# Side-chain replacements in a minibinder against an actinomycete N-acetyltransferase

The site on this N-acetyltransferase from Actinomycetes poses a mixed chemical problem. Its strands and loops place aromatic and aliphatic side chains beside glutamates and arginines, so the 89-residue minibinder must cover nonpolar surface while accommodating both kinds of charge. All structures and binding effects described here come from computational prediction, and none from laboratory measurement.

Target sequence: MAVVDPPAVTLPTPCAPPAVPPSTRPSAVLPEARQVVLHVPEKRRYEVHVGGRRAGFTEYFESEGRRVFVHTEIGQAFSGRGLASAVVRHALEHTRTEGRRAAAICPFVSRWVAAHPEFDDVVVQRRP

Starting binder sequence: DFFPEGTPVGFSEDEDGIYIIGVALDDNVSKKDIRRALRKVLRKVKKHKDPTRVSVILYAKNEKQLRIFEKYAKKFRKLGAKVRIRNIQ

Predicted structure:
Amino acid sequence: MAVVDPPAVTLPTPCAPPAVPPSTRPSAVLPEARQVVLHVPEKRRYEVHVGGRRAGFTEYFESEGRRVFVHTEIGQAFSGRGLASAVVRHALEHTRTEGRRAAAICPFVSRWVAAHPEFDDVVVQRRP
Amino acid sequence: DFFPEGTPVGFSEDEDGIYIIGVALDDNVSKKDIRRALRKVLRKVKKHKDPTRVSVILYAKNEKQLRIFEKYAKKFRKLGAKVRIRNIQ
Repeated sequence: MAVVDPPAVTLPTPCAPPAVPPSTRPSAVLPEARQVVLHVPEKRRYEVHVGGRRAGFTEYFESEGRRVFVHTEIGQAFSGRGLASAVVRHALEHTRTEGRRAAAICPFVSRWVAAHPEFDDVVVQRRP
Repeated sequence: DFFPEGTPVGFSEDEDGIYIIGVALDDNVSKKDIRRALRKVLRKVKKHKDPTRVSVILYAKNEKQLRIFEKYAKKFRKLGAKVRIRNIQ
């Protein structure tokens, strides 16, 4: 199964200030399953849900005003669908709209941001 | 320091007033610097009014970090803090 566009973000938890245009996010309703990314600040993570089930997440903690991303996980049943990329992209976009910077400790996020220099304004550069 | 602009230690408080300390170090950090960071966190826990209301989460990126984190987890627990190690290799 192929996803034509990245999944849309829908409520209940807003991922960005109200000024974020909906057109930069995929539509919420897809023929096979609804895909939505939610910010769950009480669990310090962003979650991607498919058909009402949590398919995966990217987890962080706050340090000196930065979101330090430490772990990304997609359930095996949901692998190979670009969901890890979708949740990470959303998390970094949301972090940017809040005026925060991010750090990429999670191996997946680290590799992902290296391939996406358009997020260099958000992610603190860290190279040994 | 483990980040160009700061330290990979974060502090927050949950709704019950539990202090949550997160530690995540880059995978190229030396054993010496890992131990130095953990000693700083230990001092923070020791200074807390009630260490039993502290929860420490250690995010291990490799076996080197995991082994050291396991040794220090015992030290945190002796102070009464809750400790969880998360293997994120």

In the starting model, binder A24 and Y59 rest against target F61, and binder K61 against target I105. Binder D26 and R86 form salt bridges with target R126 and E59, respectively. Each step makes one or more replacements in the binder and compares the variant with the working design, the best so far.

## Around target E59 and H71

Step 1 makes I88Q near the binder's C terminus, where the isoleucine lies against target H71. The predicted effect is weaker binding. The variant has no reliable placement on the target, perhaps because a polar amide covers the histidine ring less well than a branched hydrocarbon does.

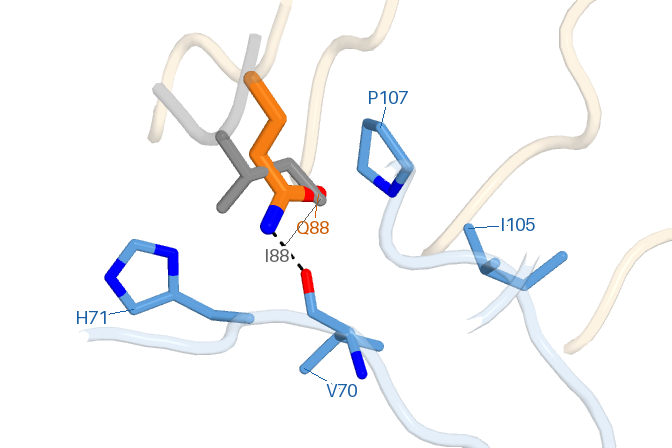
I88Q near target V70, H71, I105 and P107, with the old side chain in gray, the new one in orange and target residues in blue. The close-ups each come from a single predicted structure, whose polar contacts are dashed; a bond that most other predictions lack is treated as absent in the text.

Step 2 combines E5Q/L25K/R86E. Binder E5 and L25 have no steady target contact, while R86, in strand 4, pairs with target E59 and leans on H71. Against the working design, the variant is predicted to bind much more weakly. Its pose is uncertain. Charge reversal beside target E59 is the obvious suspect, though this step cannot separate the replacements.

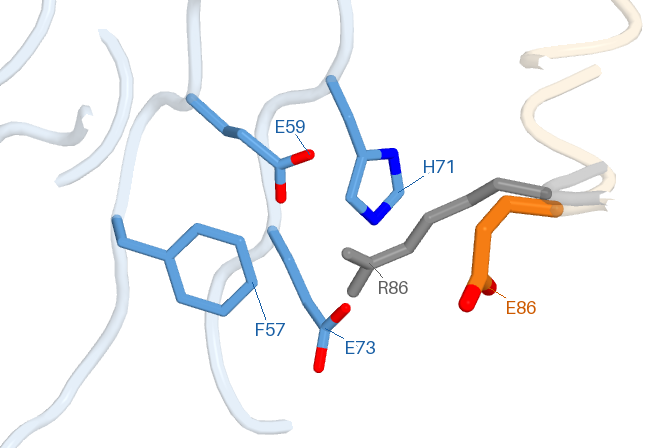
R86E overlaid on the working design's pose, near target F57, E59, H71 and E73.

Step 3 makes F11H in strand 1, where the phenylalanine only grazes target E62. The computed result is a large impairment. No dependable complex emerges, and so slight a contact does not explain the loss. The phenylalanine may instead support the binder's own fold.

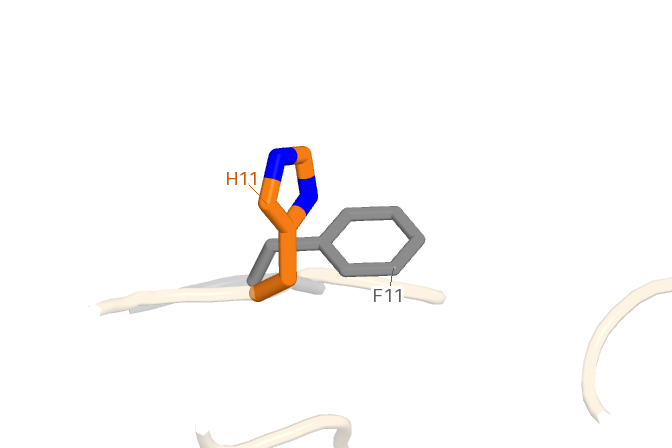
F11H overlaid on the working design's pose, with no target residue close enough to draw.

Step 4 combines F11H/N28Y/Y59N. Binder F11 and the loop residue N28 only brush target E62 and P128, respectively. Y59, in strand 3, hydrogen-bonds to target E59 and covers target F61 and V70. Should these replacements be made, recognition is expected to deteriorate sharply. The model finds no settled pose. Asparagine would give up the ring's packing, but F11H alone already gives a large loss, so the others cannot be judged.

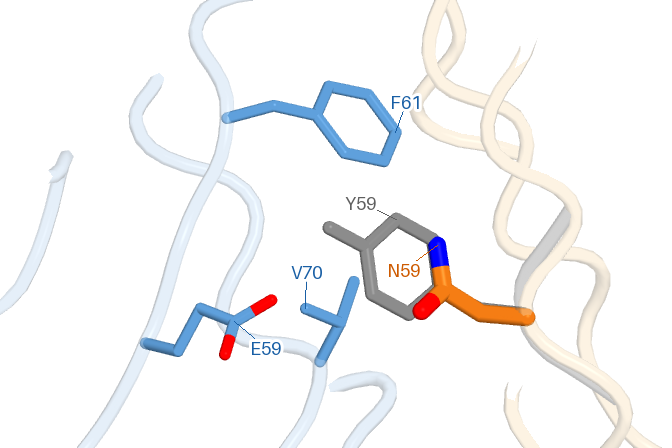
Y59N overlaid on the working design's pose, near target E59, F61 and V70.

Step 5 makes R86L, removing the arginine that meets target E59 and H71. In the modelled complex, the variant binds less favorably than the working design. Its placement is unreliable. Leucine offers nonpolar surface but cannot pair with a carboxylate, which suggests that the charge matters.

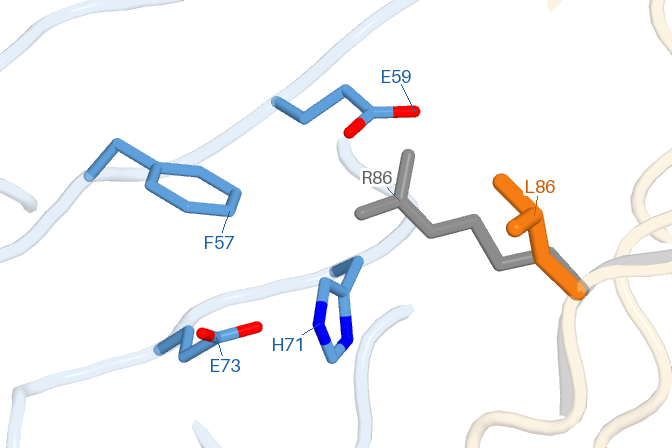
R86L overlaid on the working design's pose, near target F57, E59, H71 and E73.

Step 6 makes Y59F, keeping the ring that covers target F61 and V70 but deleting the hydroxyl that reaches target E59. By prediction, the binder may well hold the target far less avidly. No trustworthy pose results. The hydroxyl's hydrogen bond plausibly helps to position the binder in this arrangement.

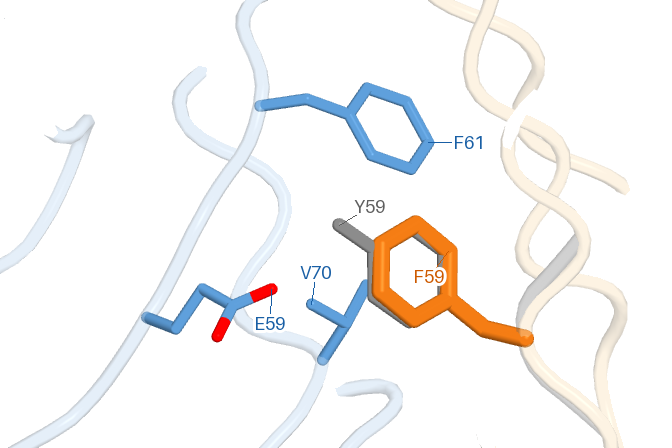
Y59F overlaid on the working design's pose, near target E59, F61 and V70.

Step 7 makes R86E alone, at the salt bridge with target E59. The predicted effect is much weaker binding. The pose is again undefined, and this replacement would suffice to account for step 2. The loss exceeds that with leucine, consistent with repulsion between carboxylates adding to the cost of the broken bridge.

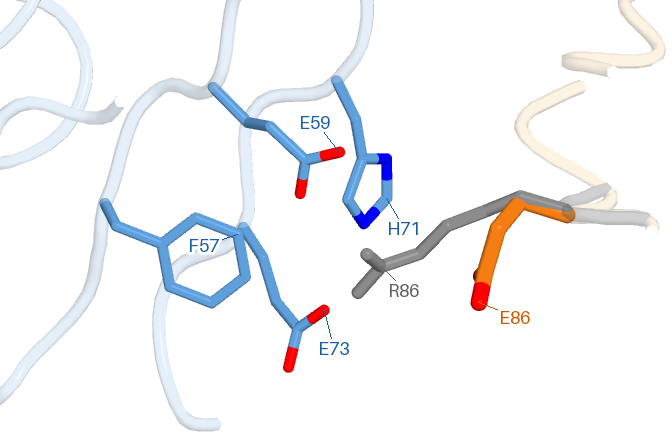
R86E, as a single replacement, overlaid on the working design's pose near target E59 and H71.

## Around target F61, S63 and I105

Step 8 combines P4H/G22V/D26Q. Binder P4 has no steady contact, G22 in strand 2 skims target F61, and the loop residue D26 pairs with target R126. Relative to the working design, computed binding is weaker. The variant cannot be placed with confidence. The lost salt bridge or the branched side chain at position 22 could contribute, but neither is isolated.

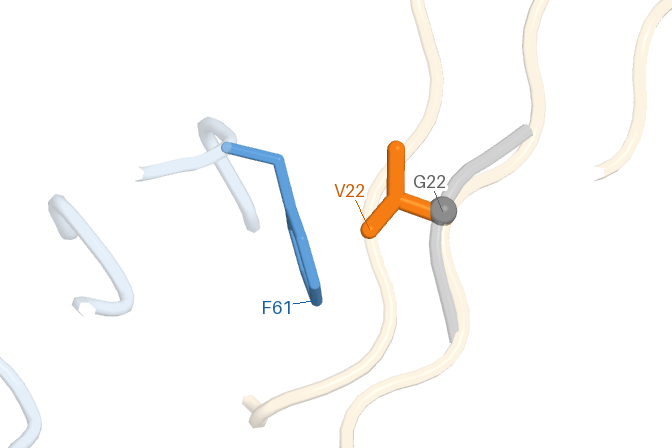
G22V overlaid on the working design's pose, beside target F61.

Step 9 combines G6A/V9I/I88L. Binder G6 has no lasting contact, V9 in strand 1 hydrogen-bonds through its backbone to target S63, and I88 lies on target H71. The prediction is a probable impairment. The pose is poorly determined, and the contacts do not identify a cause among these conservative replacements.

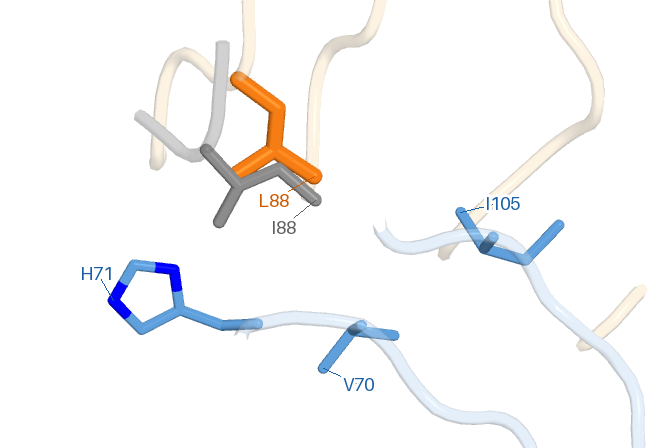
I88L near target V70, H71 and I105.

Step 10 combines F3W/V9L/L25F. Of the original residues, only V9 engages the target steadily, through its backbone bond to S63. With these replacements, recognition is expected to deteriorate. No firm pose emerges. A backbone bond needs no particular side chain, so an indirect cause, such as disturbed packing within the binder, is possible.

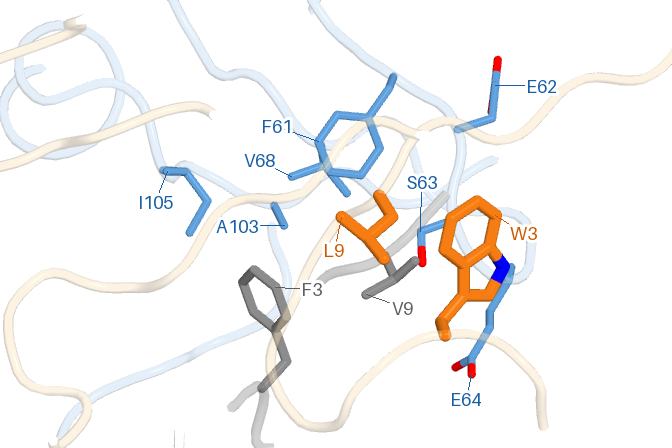
V9L and F3W overlaid on the working design's pose, near target F61, S63, V68 and I105.

Step 11 combines G10M/G22F/A24F. Binder G10 lightly meets target F61, E62 and S63, G22 skims F61, and A24 in strand 2 packs against F61 and I105. In the model, the variant binds less favorably than the working design. Its position is uncertain. Large side chains at several closely apposed positions may hold the two proteins apart.

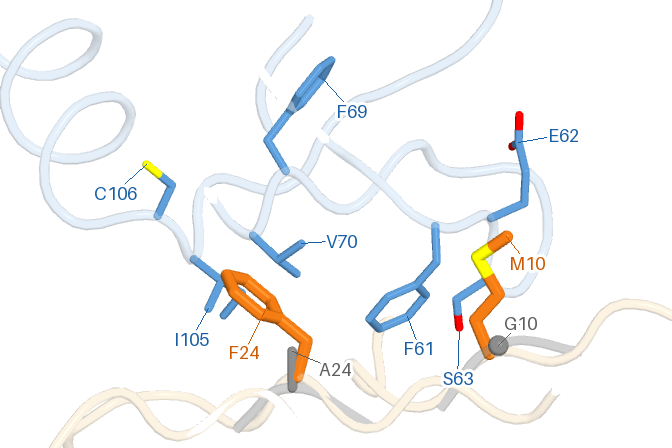
G10M and A24F overlaid on the working design's pose, near target F61, S63, V70 and I105.

Step 12 makes V23R in strand 2, where the valine has only marginal contact with target F61. The model suggests that the binder may well bind less avidly. It yields no reliable pose. Because neighboring strand residues point opposite ways, V23 probably faces the binder's interior, where a charge would be costly.

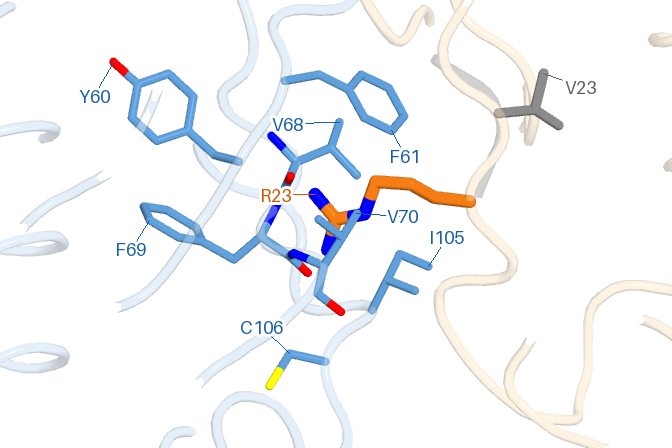
V23R overlaid on the working design's pose, near target F61, V68, V70 and I105.

Step 13 combines F3Q/A24Y/K61Y. Binder F3 has no steady contact, and A24 sits against target F61 and I105. The loop residue K61 lies along target I105 and hydrogen-bonds to its backbone, although it is near the like charge of target R126. The expected effect is much weaker binding. The pose is unresolved. Crowding at position 24 and loss of the lysine's hydrogen bond are both plausible causes.

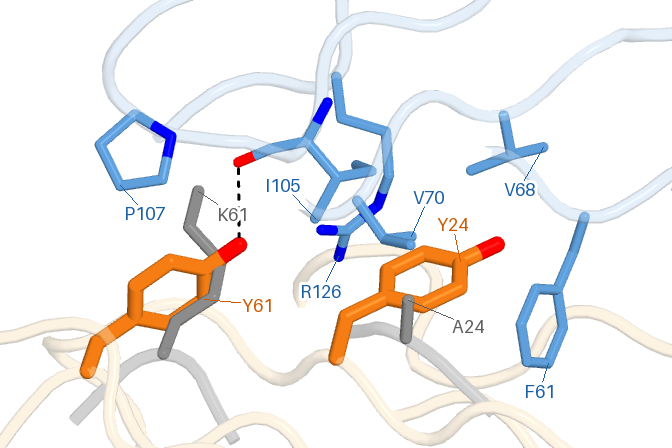
A24Y and K61Y near target F61, V70, I105 and R126.

Step 14 makes A24G, deleting the methyl group that touches target F61 and I105. Compared with the working design, the variant is predicted to bind more weakly. It has no dependable pose. Glycine probably leaves a gap and loosens the strand. Together with steps 11 and 13, where other replacements confound the reading, this suggests a space suited to alanine.

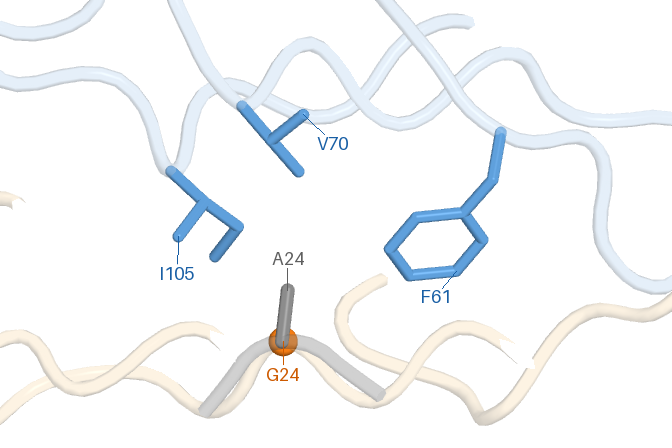
A24G near target F61, V70 and I105.

Step 15 combines F3D/G10K/I20D. Binder F3 has no steady contact, G10 skims target F61, E62 and S63, and I20 in strand 2 grazes target R44. A large impairment is predicted. No convincing complex forms in the model. The new charges may disturb the binder's strands or crowd the interface, but the light original contacts do not settle which.

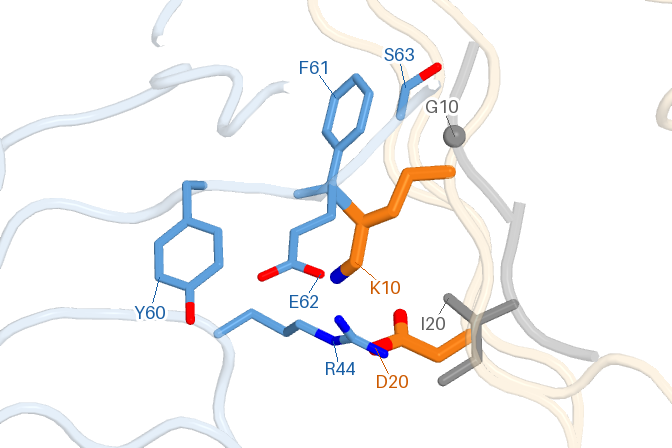
G10K and I20D overlaid on the working design's pose, near target R44, F61, E62 and S63.

## The target's C-terminal loop and R44

Step 16 makes P8F in strand 1 of the still unchanged starting design, where the proline only brushes target F61. Should it be made, recognition is predicted to improve greatly. The new ring packs against target F61, R66, V68, A103 and I105, apparently filling a largely nonpolar recess that proline cannot reach. The pose shifts and binder Y59 loses its hydrogen bond to target E59, so that bond, whatever its role in step 6, seems dispensable in the new arrangement. P8F enters the working design.

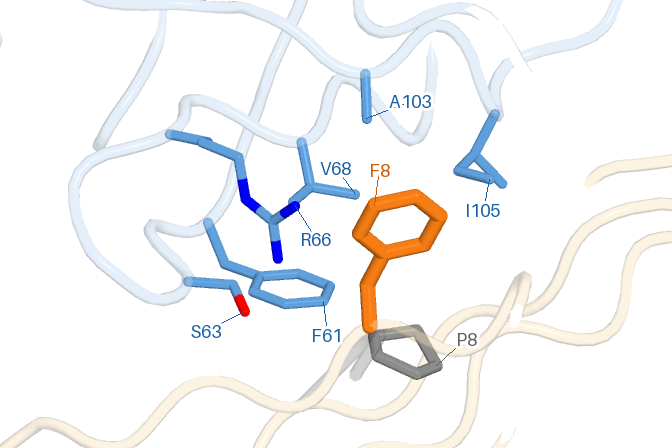
P8F near target F61, R66, V68, A103 and I105.

Step 17 makes N28W in the loop after strand 2, where the asparagine now grazes target R126. In the modelled complex, the variant binds more favorably than the working design. The tryptophan lies against target R126, R127 and P128 and hydrogen-bonds to the R127 backbone. A broad indole suits arginine and proline surfaces, and probably extends the interface along this tail. N28W is carried forward.

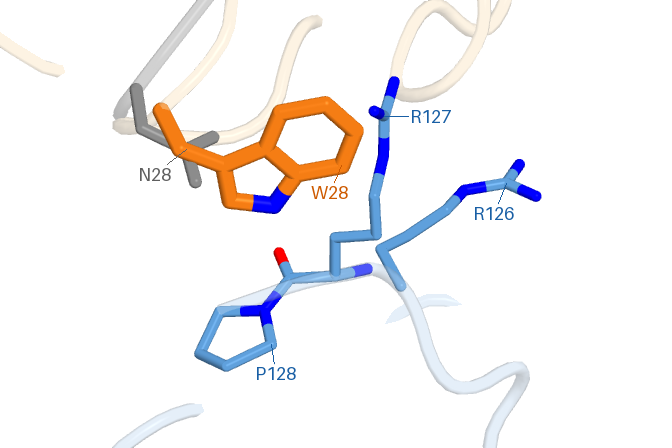
N28W beside target R126, R127 and P128.

Step 18 combines G22E/D26Q/K47N. Binder G22 skims target F61, D26 pairs with target R126, and K47 in helix 1 has no steady contact. With these replacements, the binder may well bind more avidly, according to the model. Binder E22 forms a salt bridge with target R44 and packs against F61. Binder Q26 trades its predecessor's salt bridge for hydrogen bonds to the backbone of target A104 and Q125, and rests on I105. N47 still has no steady contact.

The new polar pairings plausibly explain the gain, but no replacement can be credited alone. D26Q also appears in step 8, with different companions and the opposite outcome. All three replacements join the working design.

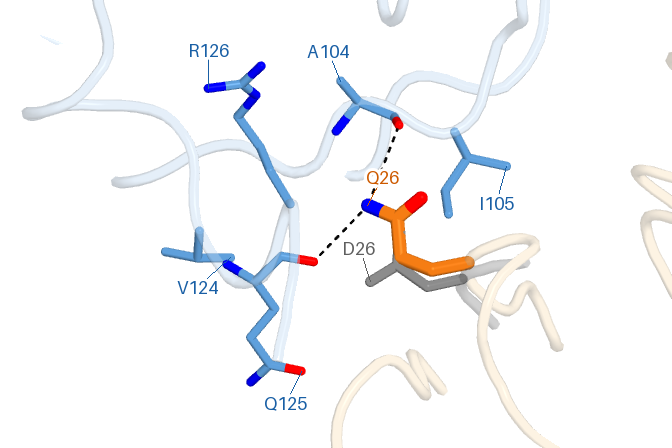
D26Q near target A104, I105, V124, Q125 and R126.

Step 19 makes S12V in strand 1, where the serine is in slight contact with target R44. The predicted effect is binding that is neither stronger nor weaker. Valine makes the same glancing contact, which suggests that this position contributes little. The working design keeps its serine.

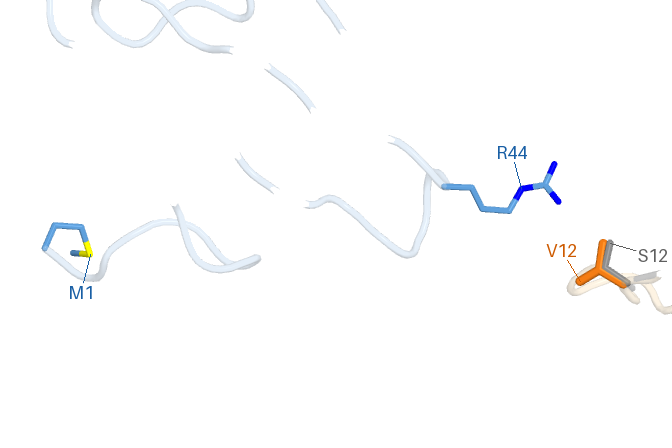
S12V near target M1 and R44.

## What the target wants from a binder

The best design carries P8F/G22E/D26Q/N28W/K47N. It is predicted to bind far better than the starting design, and its interface is modelled with confidence.

Final binder sequence: DFFPEGTFVGFSEDEDGIYIIEVALQDWVSKKDIRRALRKVLRKVKNHKDPTRVSVILYAKNEKQLRIFEKYAKKFRKLGAKVRIRNIQ

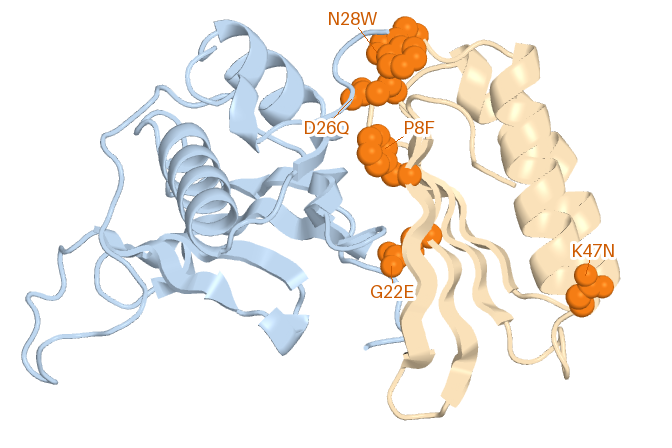
The whole final complex, with the target in pale blue, the binder in pale orange and the side chains that differ from the start as orange spheres.

The predictions favor, above all, an aromatic ring at binder position 8, which in the final model meets target R66, V68, A103, I105, V124 and Q125. They also favor tryptophan at position 28 along the target's tail, where its hydrogen bond now goes to the R126 backbone. Glutamate at 22, facing target R44, and glutamine at 26, bonding to target backbone, are supported only as part of a combination.

The retained contacts call for alanine at binder position 24 and tyrosine at 59 against target F61, a positive charge at 86 opposite target E59, and a nonpolar residue at 88, which now rests on target V70. Binder V9 and K61 keep their hydrogen bonds to target S63 and the I105 backbone, though neither is varied alone.

The predictions argue against an acidic or nonpolar residue at binder position 86, phenylalanine at 59, glutamine at 88, and glycine or, less certainly, a large ring at 24. They also disfavor histidine at 11 and arginine at 23, although these positions hardly meet the target. All of these losses are computed in the starting design, before the pose shifts, and the variants lack reliable poses, so their structural explanations remain inferences.